User: The target is a helix-turn-helix domain-containing protein from the Patescibacteria group, possibly just one domain of it.

Target sequence: MSLGDDWPDLLTVKEVAKILRVAPLTVKRWGKRGKLPAIRINSRGDRRYKKEAVLWLLGAQPTEAGQTSNQ

Starting antibody Fv, numbered sequentially along each chain: VH: QVQLVQSGGGLVQPGGSLRVSCAASGFTFSRYWMDWVRQAPGKGFEWVGRSQYKPNDYTTEYAASVRGRFTISRHTSEDLLYLELNTVKTEDTAVYFCAREGVYLLGGQGLADAFTIWGQGTMVTVSS VL: DIQMTQSPSSVSASVGDRVIITCRASQGISSELAWYQQKPGRAPRLLIYDASRLESGVPSRFSGRGSGTEFTLTINSLQPEDFATYYCQQDKSNPFTFGGGTKVEIK

Co-folded model of the target and the binder:
């Protein structure tokens, strides 16, 4: 079983904060800096985070085609 | 084992172009933000720009002094970071360093953008 | 841009001395400051990140303090290998900017 296999593909701020054991505000700061890329889902600024990005922050490799750069 | 090895550089006339290269080894290149920083002879440091990491599609940012003239890119299959200097000026004369940003997860303390690994530096001289 | 001002520009000191270097930011940068050591002809070495956190492998005689706009690097008992130039750098926002440097010389 690899890290994150039981996570949803898109994580809320609360879910990321729980995984990383940090305050939700810290997660938002990392997103603002681009160190944890976020997807805005509405004009109010509600955000979702790809589990691939969280795994990359933790140093784990995604198990899928994340190696294809398409470049 | 973890290292950045630079190549390229040298003498170039004002208005000319050259490319400086930075070869990464000992770490997963796509996972790190990478920066260029320069140091003019006998002076302090100036941040030049950076390449974000793979989840951000390697998006680049530049200091105002070089924007539109310099280009940062990656050769991802070869783990190379490039700096292309175009339309160079005498004030671009410096040692150019590539650097890797650190990733610090410290119990809710956040990430730091400090430069944990540096290349050895490449001299670029802009002179007639 | 955030301007970083270092003082002093140089200091003459003896082995065993306590050396204090000050860095001032033109705007609040909370704790988002790093300190580097550079010897002639060499790349810089990271000493301190997040104002006060010691990078792995850096001797404990180095310490950093401060938040907001004023920061210090302290070398508590100067060793022969500590004669170098020291730079602060803010990492709150790009362009990331550096102090002018402080050269620590043997007396």
């Amino acid at each position: 079983m690899s890290l994150g296999d039981d996570w949803p593909d898109l994580l809320t701020v609360k879910e990321v904060a729980k995984i990383l054991r940090v305050a939700p505000l810290t997660v938002k700061r990392w997103g603002k800096r681009g160190k944890l890329p976020a997807i805005r889902i509405n004009s109010r600024g509600d955000r979702r985070y790809k589990k691939e990005a969280v795994l990359w922050l933790l140093g784990a490799q995604p198990t899928e085609a994340g190696q294809t750069s398409n470049q | 084992q973890v290292q950045l090895v630079q190549s390229g550089g040298g003498l170039v006339q004002p208005g000319g172009s050259l490319r400086v290269s930075c070869a990464a080894s000992g770490f997963t290149f796509s996972r790190y933000w990478m920066d260029w920083v320069r140091q003019a002879p006998g002076k302090g440091f100036e941040w030049v720009g950076r390449s974000q990491y793979k989840p951000n599609d390697y998006t680049t940012e530049y200091a105002a002094s070089v924007r539109g003239r310099f280009t940062i890119s990656r050769h991802t299959s070869e783990d190379l970071l490039y700096l292309e200097l175009n339309t160079v000026k005498t004030e671009d004369t410096a040692v150019y360093f590539c650097a890797r940003e650190g990733v610090y997860l410290l119990g809710g303390q956040g990430l730091a953008d400090a430069f944990t690994i540096w290349g050895q530096g490449t001299m670029v001289t802009v002179s007639s | 841009d955030i301007q970083m001002t270092q003082s002093p520009s140089s200091v003459s000191a003896s082995v065993g001395d306590r050396v204090i270097i000050t860095c001032r930011a033109s705007q609040g940068i909370s704790s988002e400051l790093a300190w580097y050591q550079q010897k002639p002809g060499r790349a810089p070495r990271l000493l301190i990140y997040d104002a006060s956190r010691l990078e792995s492998g850096v001797p404990s005689r180095f310490s950093g303090r401060g938040s907001g706009t004023e920061f210090t690097l302290t070398i508590n008992s100067l060793q022969p290998e500590d004669f170098a130039t020291y730079y602060c750098q803010q990492d709150k926002s790009n362009p990331f900017t550096f102090g002018g440097g402080t050269k620590v010389e043997i007396k």

Model: All structures and binding effects here are computed, not measured, and may be mistaken.

User: The first candidate has three VH mutations: Q to R at position 52, P to F at 55 and D to S at 113. What happens?

Model: It is predicted to bind more tightly and becomes the parent. In CDR-H2, VH P55 rested on target W56; in a shifted pose, the larger F55 lies against target P37, K50, E52 and A53. VH S113 trades salt bridges to target R33 and K35 for a hydrogen bond to K35, while VH 52 has no stable contact either way. CDR-H3 also reaches target Q61 and P62. Broader packing may explain the gain.

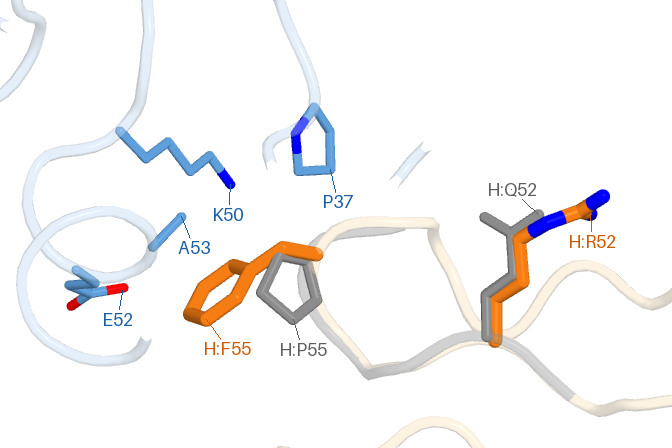
VH P55F and Q52R by target P37, K50, E52 and A53, with the old binder overlaid on the new pose (old side chains gray, new orange, target blue). Dashes in these pictures mark polar contacts in a single prediction; the discussion ignores those that don't recur across predictions.

User: What about K to E at VH position 54, with F to W at VL 96?

Model: The pair comes out far ahead in the prediction, and both mutations join the parent. Neither position holds a steady target contact before or after, and VH Q109 loses its packing on target A23, so the contacts do not explain the gain.

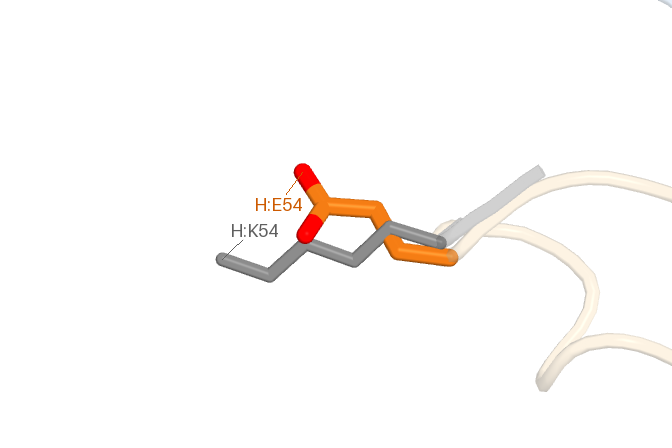
VH K54E, with no target residue near enough to draw.

User: And in VH, L to N at position 105 and G to F at 110?

Model: Predicted binding is much worse, so the parent stays. VH L105 in CDR-H3 packed against target W30, L57, L58 and Q61. N105 only grazes target A60, Q61 and P62, and the pose moves. VH 110 just brushes target W30 with either residue. A polar amide probably suits this hydrophobic patch poorly.

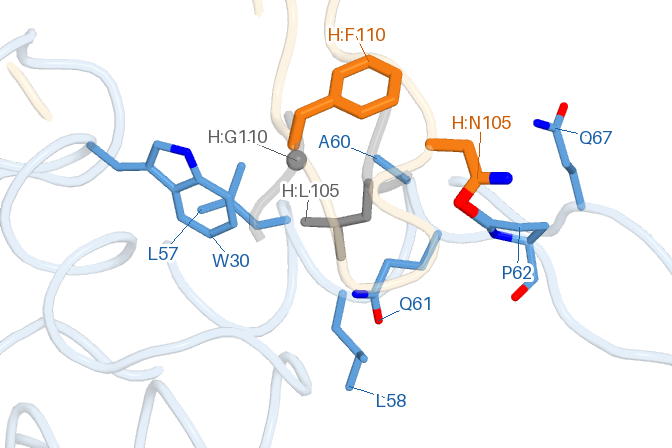
VH L105N and G110F near target W30, L57, L58 and A60 to P62.

User: How does VH fare with E to N at position 101 and L to F at 105?

Model: This candidate is predicted to bind better and is the new parent. VH F105 keeps the leucine's packing partners, adds target L20 and A60, and forms a backbone hydrogen bond with A60 in place of one to Q61. VH N101 gives up the salt bridge to target K35. The ring plausibly fills the patch more completely, though the two effects cannot be separated.

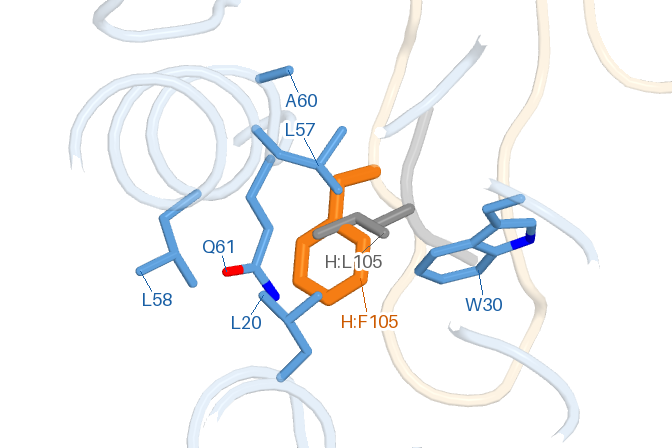
VH L105F among target L20, W30, L57, L58, A60 and Q61.

User: Suppose VH takes F to L at position 27, W to Q at 33 and N to L at 56.

Model: It falls far behind in the prediction and is dropped. No reliable pose emerges, so the new contacts are unknown. In the parent, VH W33 covers target G34 and K35, VH N56 hydrogen-bonds to the G34 backbone, and VH F27 skims target Q71. Losing both the ring and the amide may loosen the hold on the G34 loop.

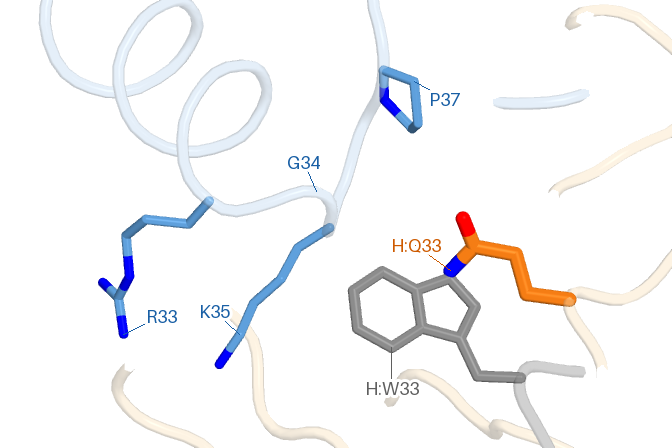
VH W33Q beside target R33, G34, K35 and P37.

User: What if F goes to L at both VH positions 55 and 105?

Model: The prediction is much weaker binding, and the parent stands. VH L55 retains target E52 and A53 but loses P37 and K50; VH L105 loses target L20 and A60. Leucine is still hydrophobic, so size and shape seem to matter at one or both sites.

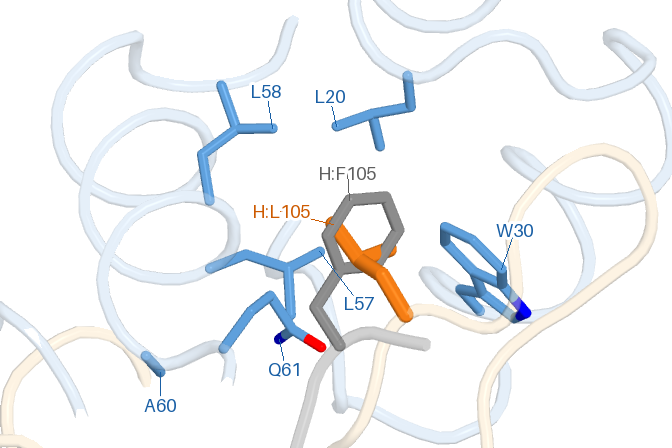
VH F105L with target L20, W30, L57, L58, A60 and Q61.

User: How about Y to N at position 53, F to P at 55 and F to L at 105, all in VH?

Model: These are predicted to be very damaging and are discarded. The complex cannot be placed with confidence. Along with both phenylalanines, it lacks VH Y53, which packed on target P37 and hydrogen-bonded to the target K35 backbone. Too much aromatic surface may be gone.

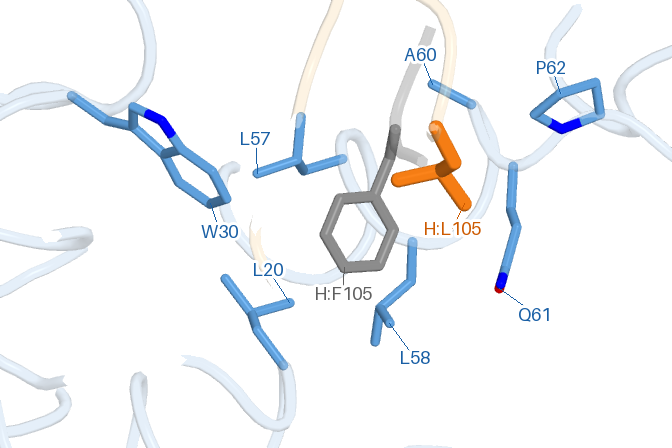
VH F105L overlaid on the parent's pose, near target L20, W30, L57 and L58.

User: Next is G to L at VH position 110, with D to K at VL 91 and W to N at VL 96.

Model: The set is predicted to be tolerated, about level with the parent, which stays. VH 110 still only brushes target W30. VL 91 keeps its hydrogen bond to target R33 despite the charge reversal, presumably because it uses its backbone. VL N96 loses only a faint touch on target K35. Elsewhere, VH Q109 gains contacts with target V22, A23 and T26, while VH S113 loses its bond to K35.

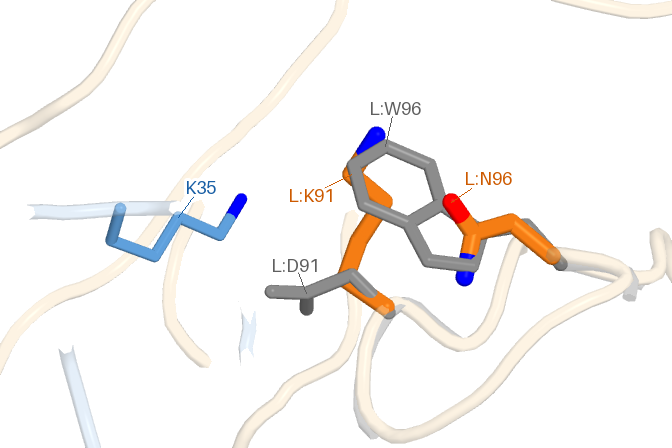
VL D91K and W96N near target K35.

User: What do R to D at VH position 31 and G to P at VH 107 do?

Model: They put the candidate far behind in the prediction, so neither is kept. VH D31 preserves the packing and backbone hydrogen bond with target W56, and VH P107 loses only a light touch on target V22. However, the pose shifts, parting VH T28 from target Q71 and VH Y104 from target T68. Proline may distort CDR-H3, or aspartate may sit poorly near target E52.

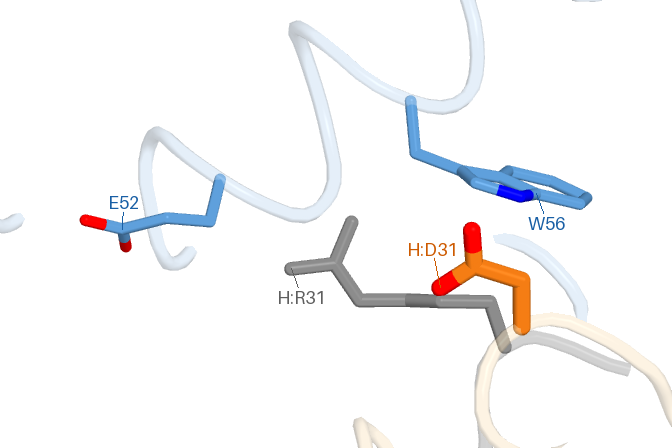
VH R31D beside target E52 and W56.

User: And Y to N at VH position 32, plus S to I at VH 113?

Model: Binding is predicted to be far weaker, leaving the parent in place. VH Y32 packed on target W56, which N32 hardly reaches. VH I113 leans on target K35 but has no hydroxyl to bond with it, and VL K92 loses its backbone bond to target R33. Lost aromatic packing or lost polar contacts could be responsible.

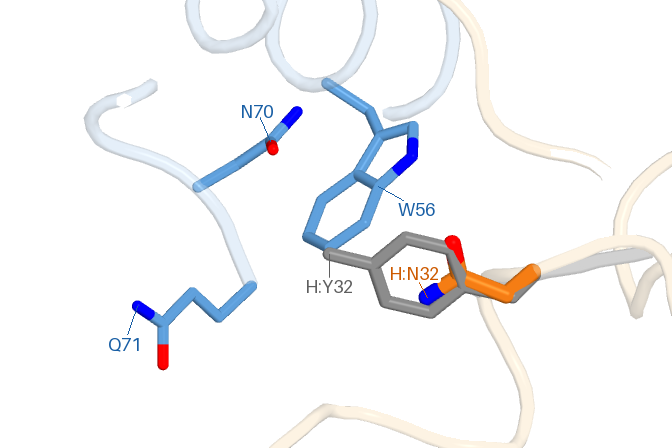
VH Y32N near target W56, N70 and Q71.

User: What comes of Y to M at VH position 53 and W to I at VL 96?

Model: Predicted binding is about unchanged, and the parent is retained. VH M53 merely skims target G34, K35 and P37, without the tyrosine's hydrogen bond, and VL I96 loses the slight touch on K35. Neither original ring appears essential in this combination.

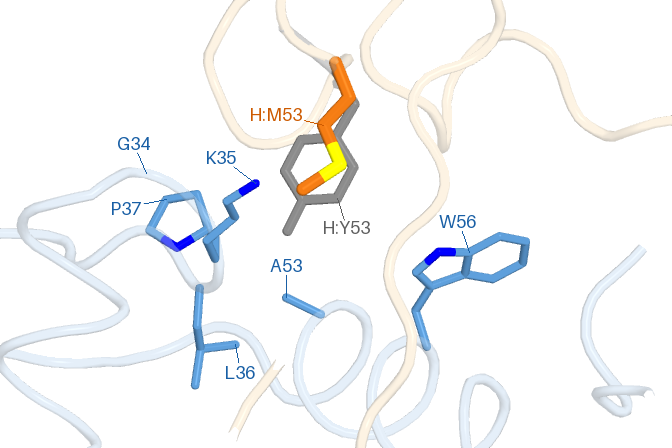
VH Y53M by target G34 to P37, A53 and W56.

User: Consider VH with F to P at position 27, N to D at 56 and S to E at 113.

Model: It is predicted to bind far worse, with no dependable pose, and is set aside. Aspartate cannot donate the hydrogen bond that VH N56 likely gives the target G34 backbone, and proline could reshape CDR-H1. VH E113 might in principle pair with target K35, but nothing shows that it does.

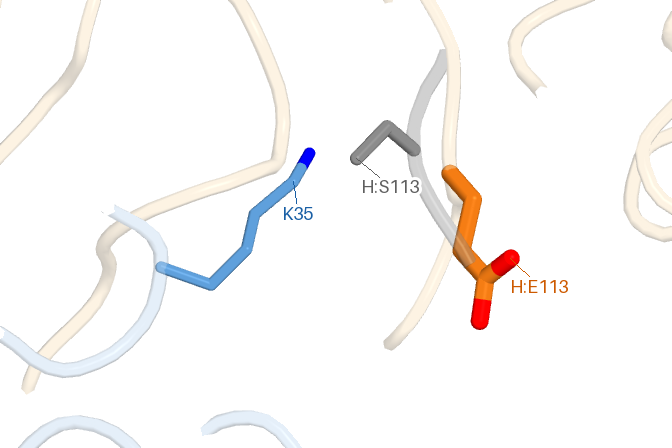
VH S113E overlaid on the parent's pose, next to target K35.

User: What about F to P at VH position 55, with K to N at VL 92 and W to F at VL 96?

Model: The prediction puts this far behind the parent, which remains. VH P55 loses target P37 and K50, VL N92 loses the backbone bond to target R33, and VL F96 has no steady contact. The pose shifts, giving VL E32 a salt bridge to target K35 but breaking VH Y53's bond to that residue's backbone. Reduced packing at VH 55 is a plausible contributor.

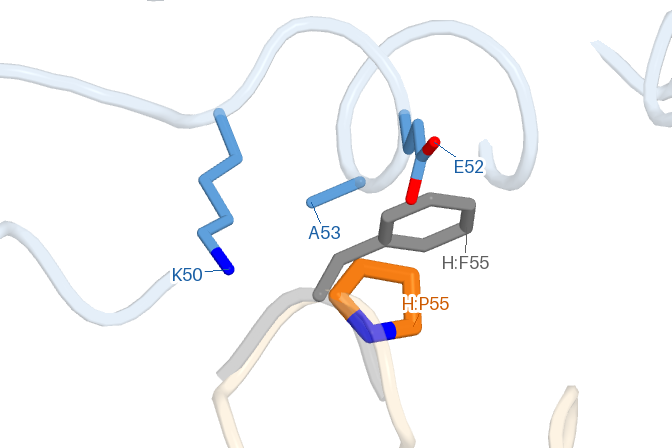
VH F55P near target K50, E52 and A53, with the old binder overlaid on the new pose.

User: And W to F at VH position 33, alongside F to L at VH 105?

Model: Much weaker binding is predicted, so both are dropped. VH F33 keeps target G34 but loses K35. VH L105 keeps the backbone bond with target A60, yet no longer packs on it or on L20. Both smaller side chains cover less target surface, which probably accounts for the loss.

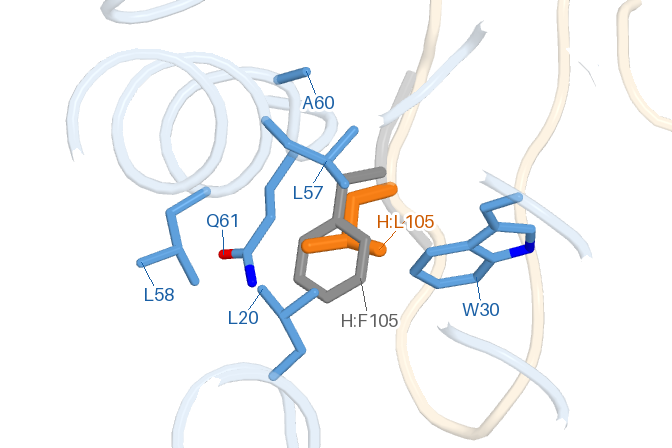
VH F105L facing target L20, W30, L57, L58, A60 and Q61.

User: What if VH has just F to P at position 55 and F to L at 105?

Model: That is predicted to be severely damaging and is not adopted. The pose is too uncertain to read. These mutations restore the starting residues at both sites, and they match the earlier candidate without its VH 53 change, so losing that tyrosine is not needed for the drop.

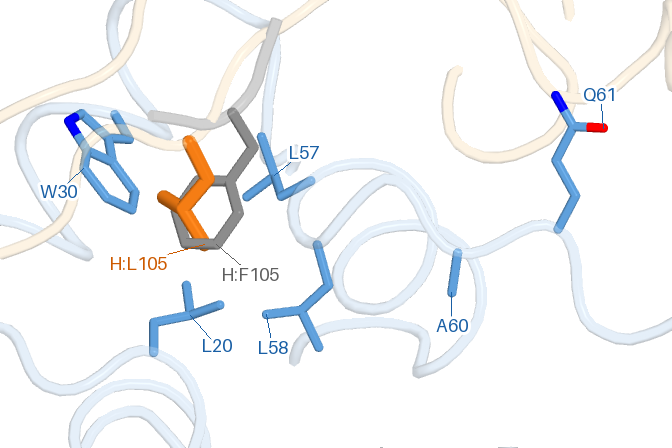
VH F105L beside target L20, W30, L57, L58, A60 and Q61.

User: How does VH do with R to L at position 31, W to D at 33 and Y to D at 53?

Model: It is predicted to bind much more weakly, and the parent holds. VH L31 maintains the contacts with target W56, but neither aspartate steadily touches the target. Short, charged side chains seem unable to replace the packing on target G34, K35 and P37, even with that lysine nearby.

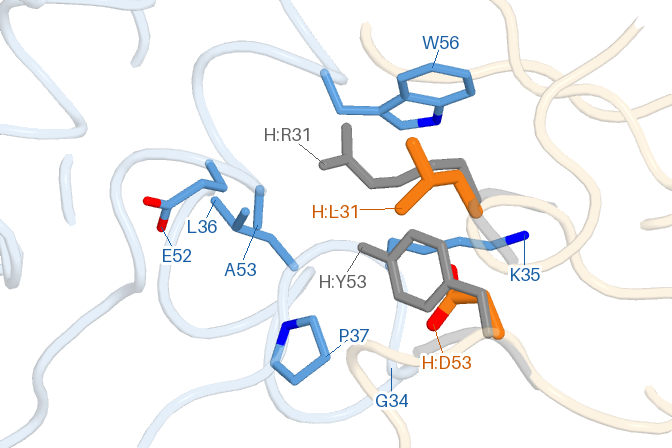
VH Y53D and R31L near target G34 to P37, E52, A53 and W56.

User: What about F to Q at VH position 27 and N to W at VH 56?

Model: This comes out far behind in the prediction, without a trustworthy pose, and is not kept. Tryptophan may be too bulky where VH N56 bonded to the target G34 backbone. VH F27 scarcely meets the target but may support CDR-H1 from within. These positions always change together, so either could be responsible.

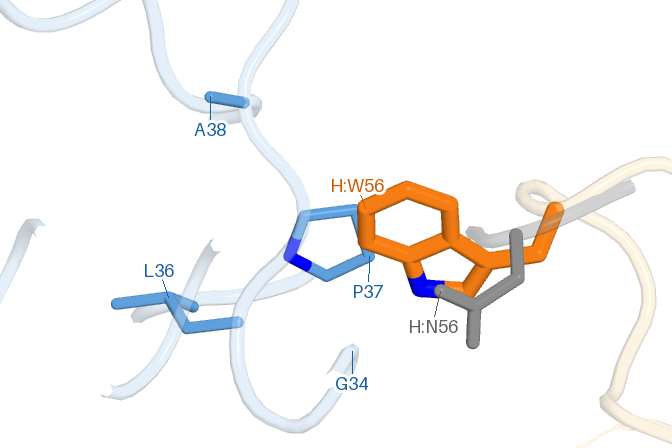
VH N56W overlaid on the parent's pose, by target G34, L36, P37 and A38.

User: Which design is best overall, and what does this target want?

Model: The best is the fourth candidate, predicted to bind far better than the start, with a confidently modelled interface. It carries VH R52, E54, F55, N101, F105 and S113, plus VL W96.

Its sequence: VH: QVQLVQSGGGLVQPGGSLRVSCAASGFTFSRYWMDWVRQAPGKGFEWVGRSRYEFNDYTTEYAASVRGRFTISRHTSEDLLYLELNTVKTEDTAVYFCARNGVYFLGGQGLASAFTIWGQGTMVTVSS VL: DIQMTQSPSSVSASVGDRVIITCRASQGISSELAWYQQKPGRAPRLLIYDASRLESGVPSRFSGRGSGTEFTLTINSLQPEDFATYYCQQDKSNPWTFGGGTKVEIK

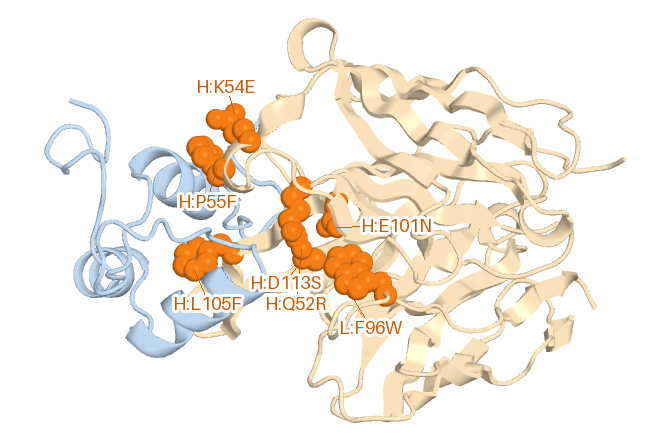
The whole final complex, target pale blue and binder pale orange, with side chains that differ from the start as orange spheres.

The predictions favor large aromatic side chains at two main sites: VH F105 on the hydrophobic patch of target L20, W30, L57 and L58, with VH L111 alongside, and VH F55 across target P37, K50, E52 and A53. They also favor keeping VH Y32 against target W56 and VH W33 over target G34 and K35. Small polar residues, VH N56 and S113, supply hydrogen bonds to that same loop, and VL E32 pairs with target R33. Salt bridges from CDR-H3 to target K35 appear dispensable, and there seems to be latitude at VL 91 and 96, and for methionine at VH 53.

Because mutations always come in groups, each preference is an inference. The predictions argue against shrinking the rings at VH 32, 33, 55 and 105, putting short polar or acidic residues on those packing sites, introducing prolines into these loops, and replacing VH F27 and N56 together.